Our target was an N-acetyltransferase family protein from Alphaproteobacteria.

Target sequence: MTGVVIRAATVSDAAAVQAIYAHHVATGYGSFDEMAPSVAAMAQRIVDIQAHPLPFLIAERDGRVGGYGYLGPFRPRPAYRFTLENSVYVAPDQVGQGIGRAVMQALIAHAEAGPWRQMIAVIGGGTALNPASVALHRSLGFVLEGELVSVGWKHGRWVDLAMMRRGLGDGDRQPPADPRSPGNDGAAGPGRS

Starting minibinder: SLKEIFEKMTIKESIALLESNGYIVVVYDDDDDDDGASEEERAAKRQKWHQELIEILLRLFQQ

Modelled complex:
């Protein structure tokens, strides 16, 4: 029996999270950043996500942070408040050990317990340059909705985005249980501070 | 010592203790760990992961 341990991030994880993200900024297509944020900026991102509240999760494997992921608002306008966007990153020397799947399973489980009805993955590189992320999301019930062709410029080439979507709970088969639910933006607001 | 206590626990007991403290443990199918992995390689991976669970528990309880 082997596996991965998933836990909530704290700001003391910010350096490890930043190191993973910086690798993906420098070498891949999954992020459209050209410069990685500082450790302090990453710590603030952990705080901001958790203040919604939404999960920022750490995967531990081989005695260290092997990956991370989080949920955020898809878009800021109030009509989007039942739609989440997920992000997941795996340490480059930990690829192929199921870490991305484990993080995504935990994020989906959290989202299923809440008021949200759709989860969106925006996959830098698209089907052409990031087939592993597309395959991972498809295996978790995401459907490819389409691609935004050549919307990024990185590493000397034009880069697509793949847009993938997964239903949560009752999806669009029922109205939201409370149309004024705070979700990721509402009248009652999440517990802030 | 806490280390001696945790070292006597089974993997399933370690997982249960982590889960009761707010951790999520995702377990893989051991038989599909790697193409062509020997039973010795699979057993070594299981033992290594068991020790990792113990180290996480030690961090959790020895603050």
């Amino acid at each position: 029996m082997t596996g991965v341990v998933i836990r909530a991030a704290t700001v003391s994880d910010a350096a490890a999270v930043q190191a993973i993200y910086a690798h993906h900024v420098a070498t891949g297509y999954g992020s459209f950043d050209e410069m990685a944020p500082s450790v302090a900026a990453m710590a603030q991102r952990i705080v901001d996500i958790q203040a919604h509240p939404l999960p920022f999760l750490i995967a531990e494997r081989d005695g260290r942070v092997g990956g991370y992921g989080y949920l955020g608002p898809f878009r800021p306008r109030p009509a989007y408040r039942f739609t989440l966007e997920n992000s997941v990153y795996v340490a480059p020397d930990q690829v192929g050990q199921g870490i991305g799947r484990a993080v995504m399973q935990a994020l989906i489980a959290h989202a299923e317990a809440g008021p949200w009805r759709q989860m969106i993955a925006v996959i830098g590189g698209g089907t052409a340059l990031n087939p592993a992320s597309v395959a991972l999301h498809r295996s978790l019930g995401f459907v490819l909705e389409g691609e935004l062709v050549s919307v990024g410029w990185k590493h000397g080439r034009w880069v697509d985005l793949a847009m993938m979507r997964r239903g949560l709970g009752d999806g669009d088969r029922q109205p939201p249980a409370d149309p004024r639910s705070p979700g990721n933006d509402g009248a009652a607001g999440p517990g802030r501070s | 010592s806490l280390k001696e206590i945790f070292e006597k626990m089974t993997i399933k007991e370690s997982i249960a203790l982590l889960e009761s403290n707010g951790y999520i443990v995702v377990v893989y199918d051991d038989d599909d760990d790697d193409d062509g992995a020997s039973e010795e390689e699979r057993a070594a991976k299981r033992q290594k992961w068991h020790q990792e669970l113990i180290e996480i528990l030690l961090r959790l309880f020895q603050q």

All the structures and binding outcomes here were computed, and none was measured.

## Candidate 1

We set the binder carrying K12→Y and Y23→L against the starting design, our first parent, and its predicted binding was inferior. In the binder's second helix, tyrosine 12 lay against target M1, as lysine had. In a loop, leucine 23 still met target V5 and R7. Perhaps a broad ring covered them better, but the contacts gave no clear explanation. We kept the parent.

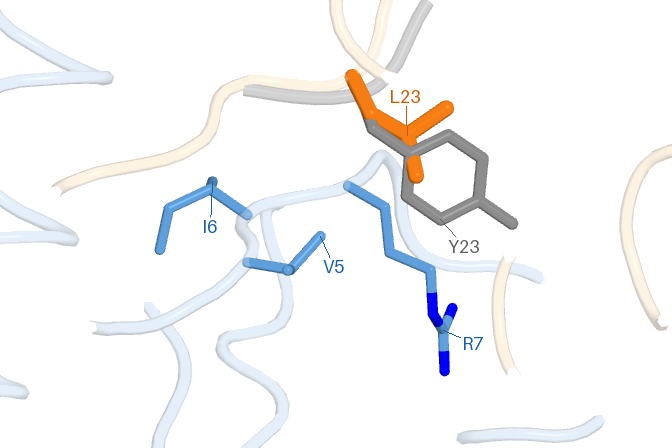
Y23→L beside target V5, I6 and R7, with the old side chain gray, the new one orange and target residues blue. Throughout, dashed lines are the polar contacts of just the one model drawn; the text counts only contacts that most of the models share.

## Candidate 2

The computed effect of I15→L with E52→H was much weaker binding. Binder position 15 only grazed target M1 either way. In the third helix, glutamate 52 had hydrogen-bonded to the backbone of target D62. Histidine bonded to target E60 instead and leaned on R61 and G63, while binder I11 lost touch with target M1. The ring may have shifted how the binder sat, though either edit could have been responsible. Both were dropped.

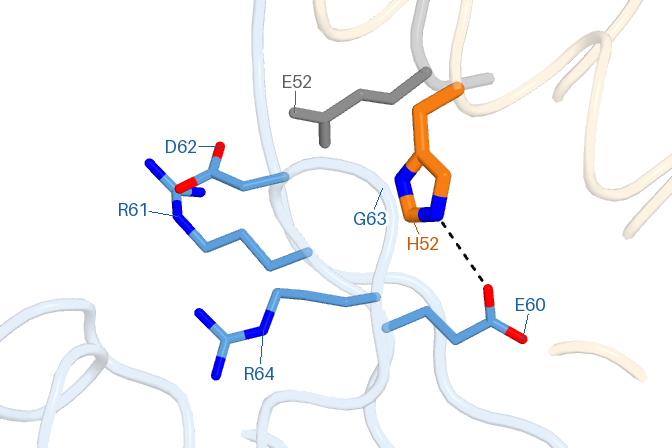
E52→H beside target E60 through R64.

## Candidate 3

Our model estimated that Y23→G with I56→L greatly diminished binding. In the parent, Y23 had covered target V5 and R7, and I56, in the third helix, had covered target V5 and E60. The candidate could not be placed reliably, so we had no new contacts to read. Glycine removed a whole side chain and probably loosened the loop leading into the binder's strand, but its share of the loss was unknown. The parent stayed.

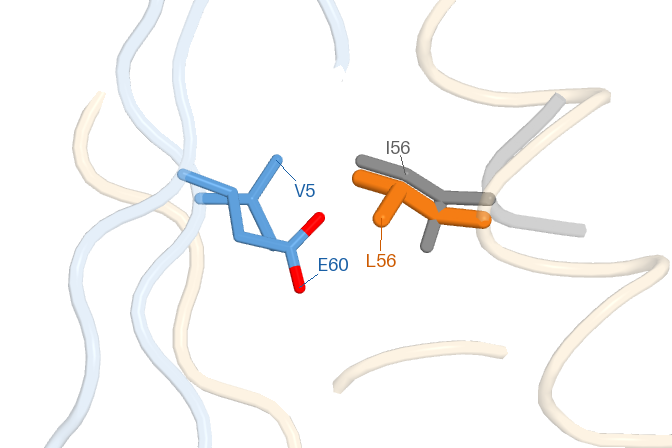
I56→L with target V5 and E60.

## Candidate 4

For D30→I with L53→T, the predicted effect on binding was roughly nil. The binder's loop aspartate had touched target M1 and hydrogen-bonded to its backbone; isoleucine made no lasting contact. Binder position 53 still just brushed target V5, which binder L18 now reached. The hydrogen bond seemed dispensable, but neither edit was kept.

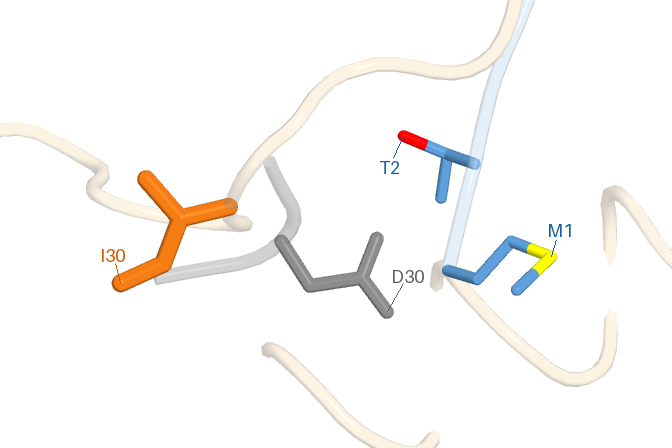
D30→I near target M1 and T2.

## Candidate 5

Following Y28→D and W49→F, the target was predicted to be bound better than by the parent. Just past the binder's strand, tyrosine 28 had lain across target T2, G3 and V4 and hydrogen-bonded to the backbone of Q97. Aspartate kept the backbone pairing with target T2, added another hydrogen bond to it, and formed a salt bridge with target R61.

In the third helix, phenylalanine 49 covered target M1, T2 and G3 as tryptophan had, though without the hydrogen bond to G3. The new charge pair was a plausible source of the gain, but the edits were not tested separately. This became the parent.

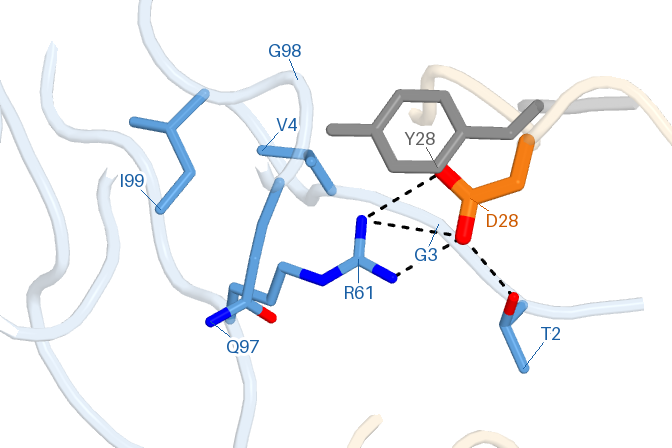
Y28→D among target T2, G3, V4, R61 and Q97.

## Candidate 6

Compared with that new parent, R46→I with R59→D gave inferior modelled binding. Both sat in the binder's third helix. Isoleucine 46 still rested on target M1, but aspartate 59 gave up arginine's salt bridge to target E60, and binder I56 lost E60 too. That bridge may have been worth more than relief from the like charge of target R7. We discarded the pair.

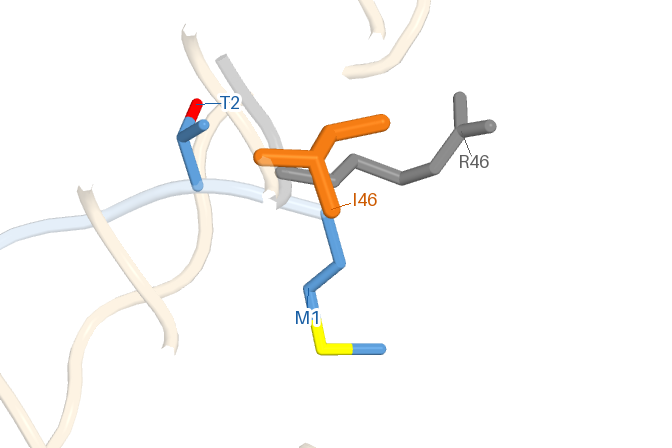
R46→I next to target M1 and T2.

## Candidate 7

The expected effect of D32→I with E52→N was binding neither stronger nor weaker. Binder loop position 32 had no stable contact before or after. Asparagine 52 lost the hydrogen bond to target D62 and only skimmed D62 and G63, but it also removed a negative charge beside that acid. Those effects may have cancelled, and the parent stood.

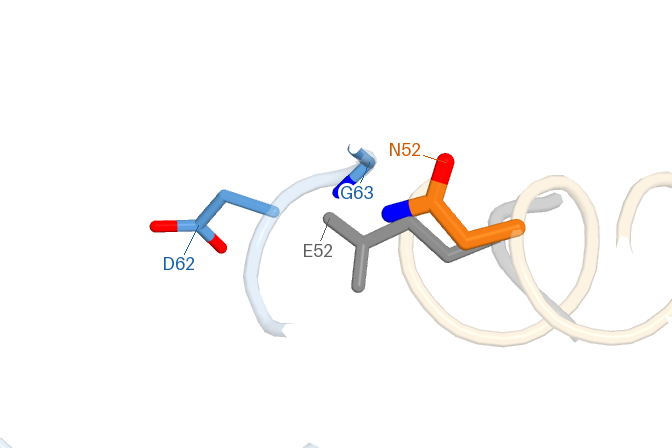
E52→N alongside target D62 and G63.

## Candidate 8

We estimated that F49→V with L53→F diminished binding. Along the binder's third helix, valine 49 held on to target M1 and T2 but no longer reached G3, while phenylalanine 53 settled against target V5, which leucine had hardly met. Binder D28 also lost its packing and extra hydrogen bond with target T2. Apparently a ring one turn along could not replace the ring at 49. Neither edit went forward.

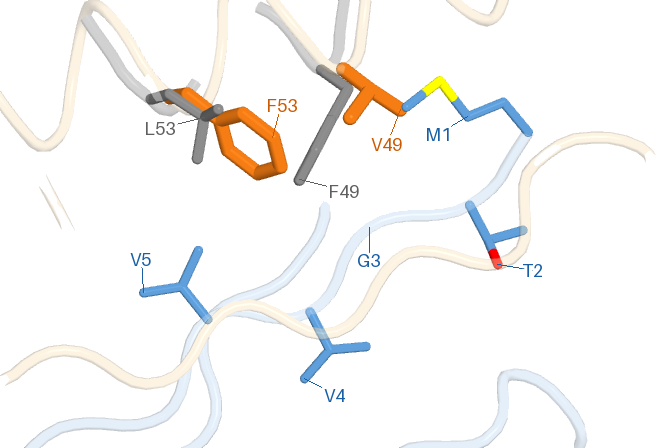
F49→V and L53→F along target M1 through V5.

## Candidate 9

I11→V with E52→L came out about neutral for predicted binding. The smaller valine, in the binder's second helix, still touched target M1. Leucine 52 exchanged glutamate's contacts with target D62 and G63 for packing against E60 and R61. So position 52 seemed to tolerate a nonpolar side chain, though the parent remained in place.

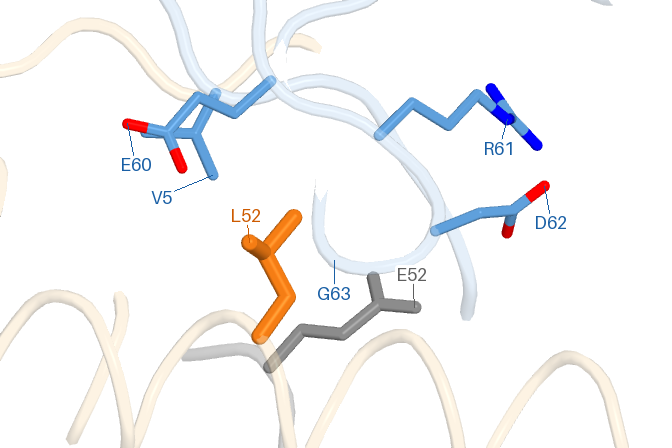
E52→L with target V5 and E60 through G63.

## Candidate 10

After Y23→A and D28→P, the design was expected to bind far worse than the parent. Alanine 23 scarcely reached target V5 and R7, where tyrosine had rested. Proline 28 touched target G3 but lost the hydrogen bonds to T2 and the salt bridge to R61, consistent with its lack of both a backbone NH and a charge. Binder I11 and K12 left target M1, while binder V25 and F49 gained target V5, suggesting a shifted pose. We set both edits aside.

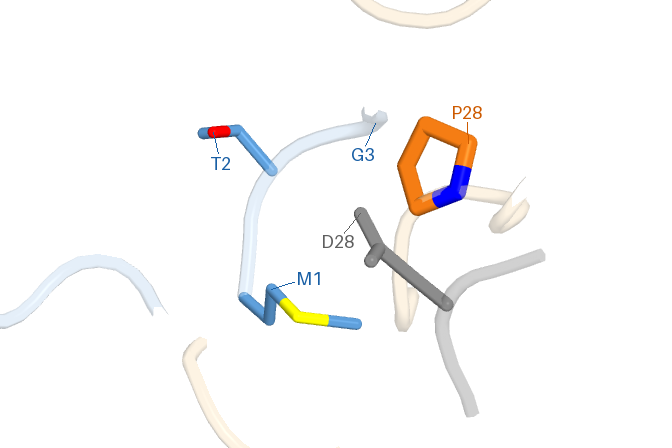
D28→P near target M1, T2 and G3, with the old binder laid onto the new pose.

## Candidate 11

When we set D33→A with E52→D against the parent, its computed binding was superior. Binder loop position 33 made no consistent contact in either form. The shorter acid at 52 hydrogen-bonded to the backbone of target G63 instead of D62, although it stayed near D62's negative charge.

Meanwhile, binder K48 gained a hydrogen bond to the backbone of target D62, and binder D28 gained one to that of target G3. The shorter side chain may have let the helix fit this target loop more snugly, though an indirect contribution from alanine remained possible. Both edits passed into the new parent.

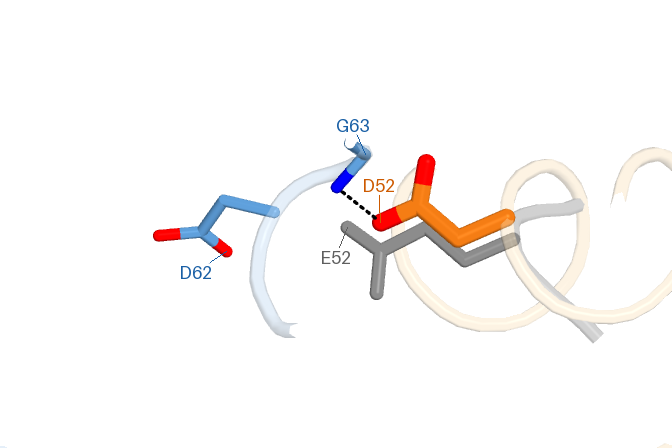
E52→D beside target D62 and G63.

## Candidate 12

The predicted effect of I15→R with D28→E was weaker binding. Arginine 15, in the binder's second helix, lost isoleucine's faint contact with target M1. Glutamate 28 kept only the backbone pairing with target T2, losing the other hydrogen bonds to T2 and G3 and the bridge to R61. Its charge was unchanged, so side-chain length probably mattered here. We stayed with the parent.

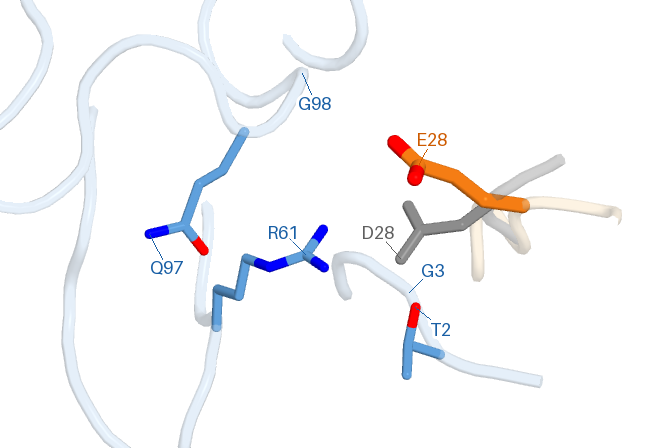
D28→E among target T2, G3, R61, Q97 and G98.

## Candidate 13

Our model estimated that Y23→N with D28→A sharply reduced binding. Asparagine 23 retained target R7 but let go of V5. Alanine 28 preserved the backbone pairing with target T2, yet had no carboxylate to offer T2 or R61. Binder I11 and K12 also came away from target M1. Backbone pairing apparently could not make up for the lost side chains, and the pair was dropped.

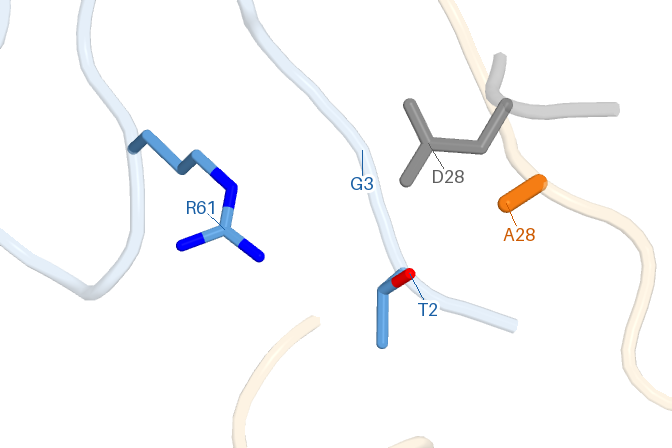
D28→A with target T2, G3 and R61.

## Candidate 14

For Y23→F with K45→M, the modelled effect on binding was essentially nil. Phenylalanine 23 covered target V5 and R7 just as tyrosine had, and position 45, in the binder's third helix, stayed at the fringe of target T2. This suggested that the tyrosine's hydroxyl added little to its ring. The parent was retained.

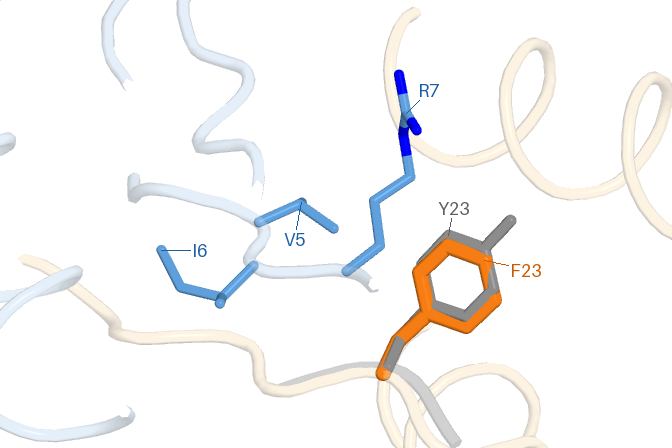
Y23→F against target V5, I6 and R7.

## Candidate 15

Following V25→K and F49→H, predicted binding fell far below the parent's. On the binder's strand, valine 25 had lightly touched target V4 and V5, while binder F49 had covered target M1, T2 and G3. No dependable pose emerged for the candidate, so we could only suspect that charged or polar groups suited these nonpolar positions poorly, or disturbed the binder's fold. Neither edit was kept.

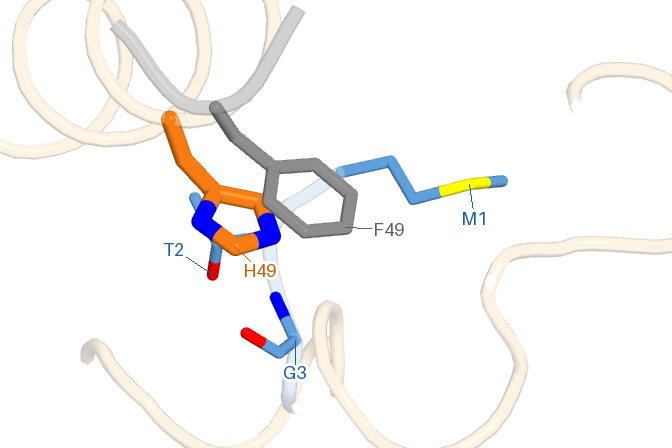
F49→H near target M1, T2 and G3, with the candidate laid onto the parent's pose.

## Candidate 16

Set against the parent, D52→E with I56→L showed inferior predicted binding. The restored glutamate still hydrogen-bonded to target G63, but binder K48 lost its bond to the backbone of target D62. Leucine 56 kept target V5 and lost E60. Both length at 52 and branching at 56 may have counted, and we kept the parent.

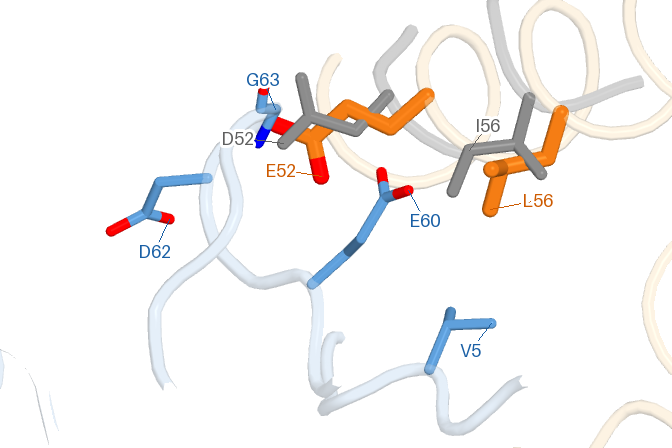
D52→E and I56→L with target V5, E60, D62 and G63.

## What the predictions favored

The best design was candidate 11, which carried Y28→D, D33→A, W49→F and E52→D. Its interface was modelled with confidence, and it was predicted to bind better than the start.

Final sequence: SLKEIFEKMTIKESIALLESNGYIVVVDDDDDADDGASEEERAAKRQKFHQDLIEILLRLFQQ

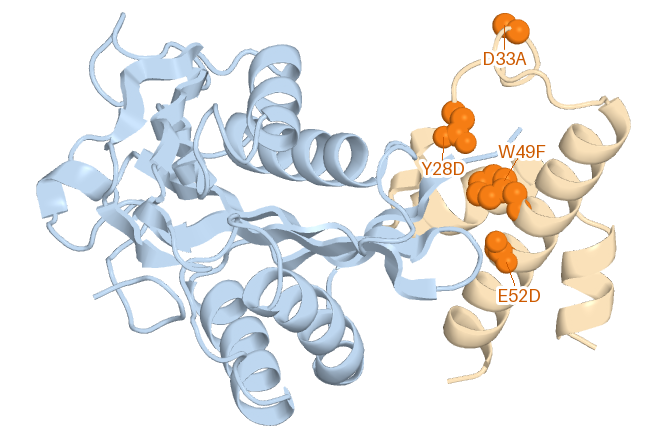
The whole final complex, with the target pale blue, the binder pale orange and side chains that differ from the start as orange spheres.

So what did this target want? The predictions favored a binder that paired with the target's N-terminal backbone, with binder positions 24, 26 and 28 facing target I6, V4 and T2. At binder position 28 they favored aspartate, whose reach suited target T2 and R61. Around that pairing they preferred aromatic rings: tyrosine or phenylalanine at 23, over target V5 and R7, and phenylalanine at 49, over target M1 through G3.

Along the binder's third helix, the favored combination placed aspartate 52 by target D62 and G63, with isoleucine 56 and arginine 59 against target E60. Asparagine or leucine at 52 fared about as well as glutamate.

Because edits came in pairs, the warnings were tentative. On the binder, the predictions argued against losing the ring at 23, against glutamate, alanine or proline at 28, and against valine or histidine at 49. Lysine at 25, histidine at 52, leucine at 56 and charge reversal at 59 likewise appeared only in candidates expected to bind worse.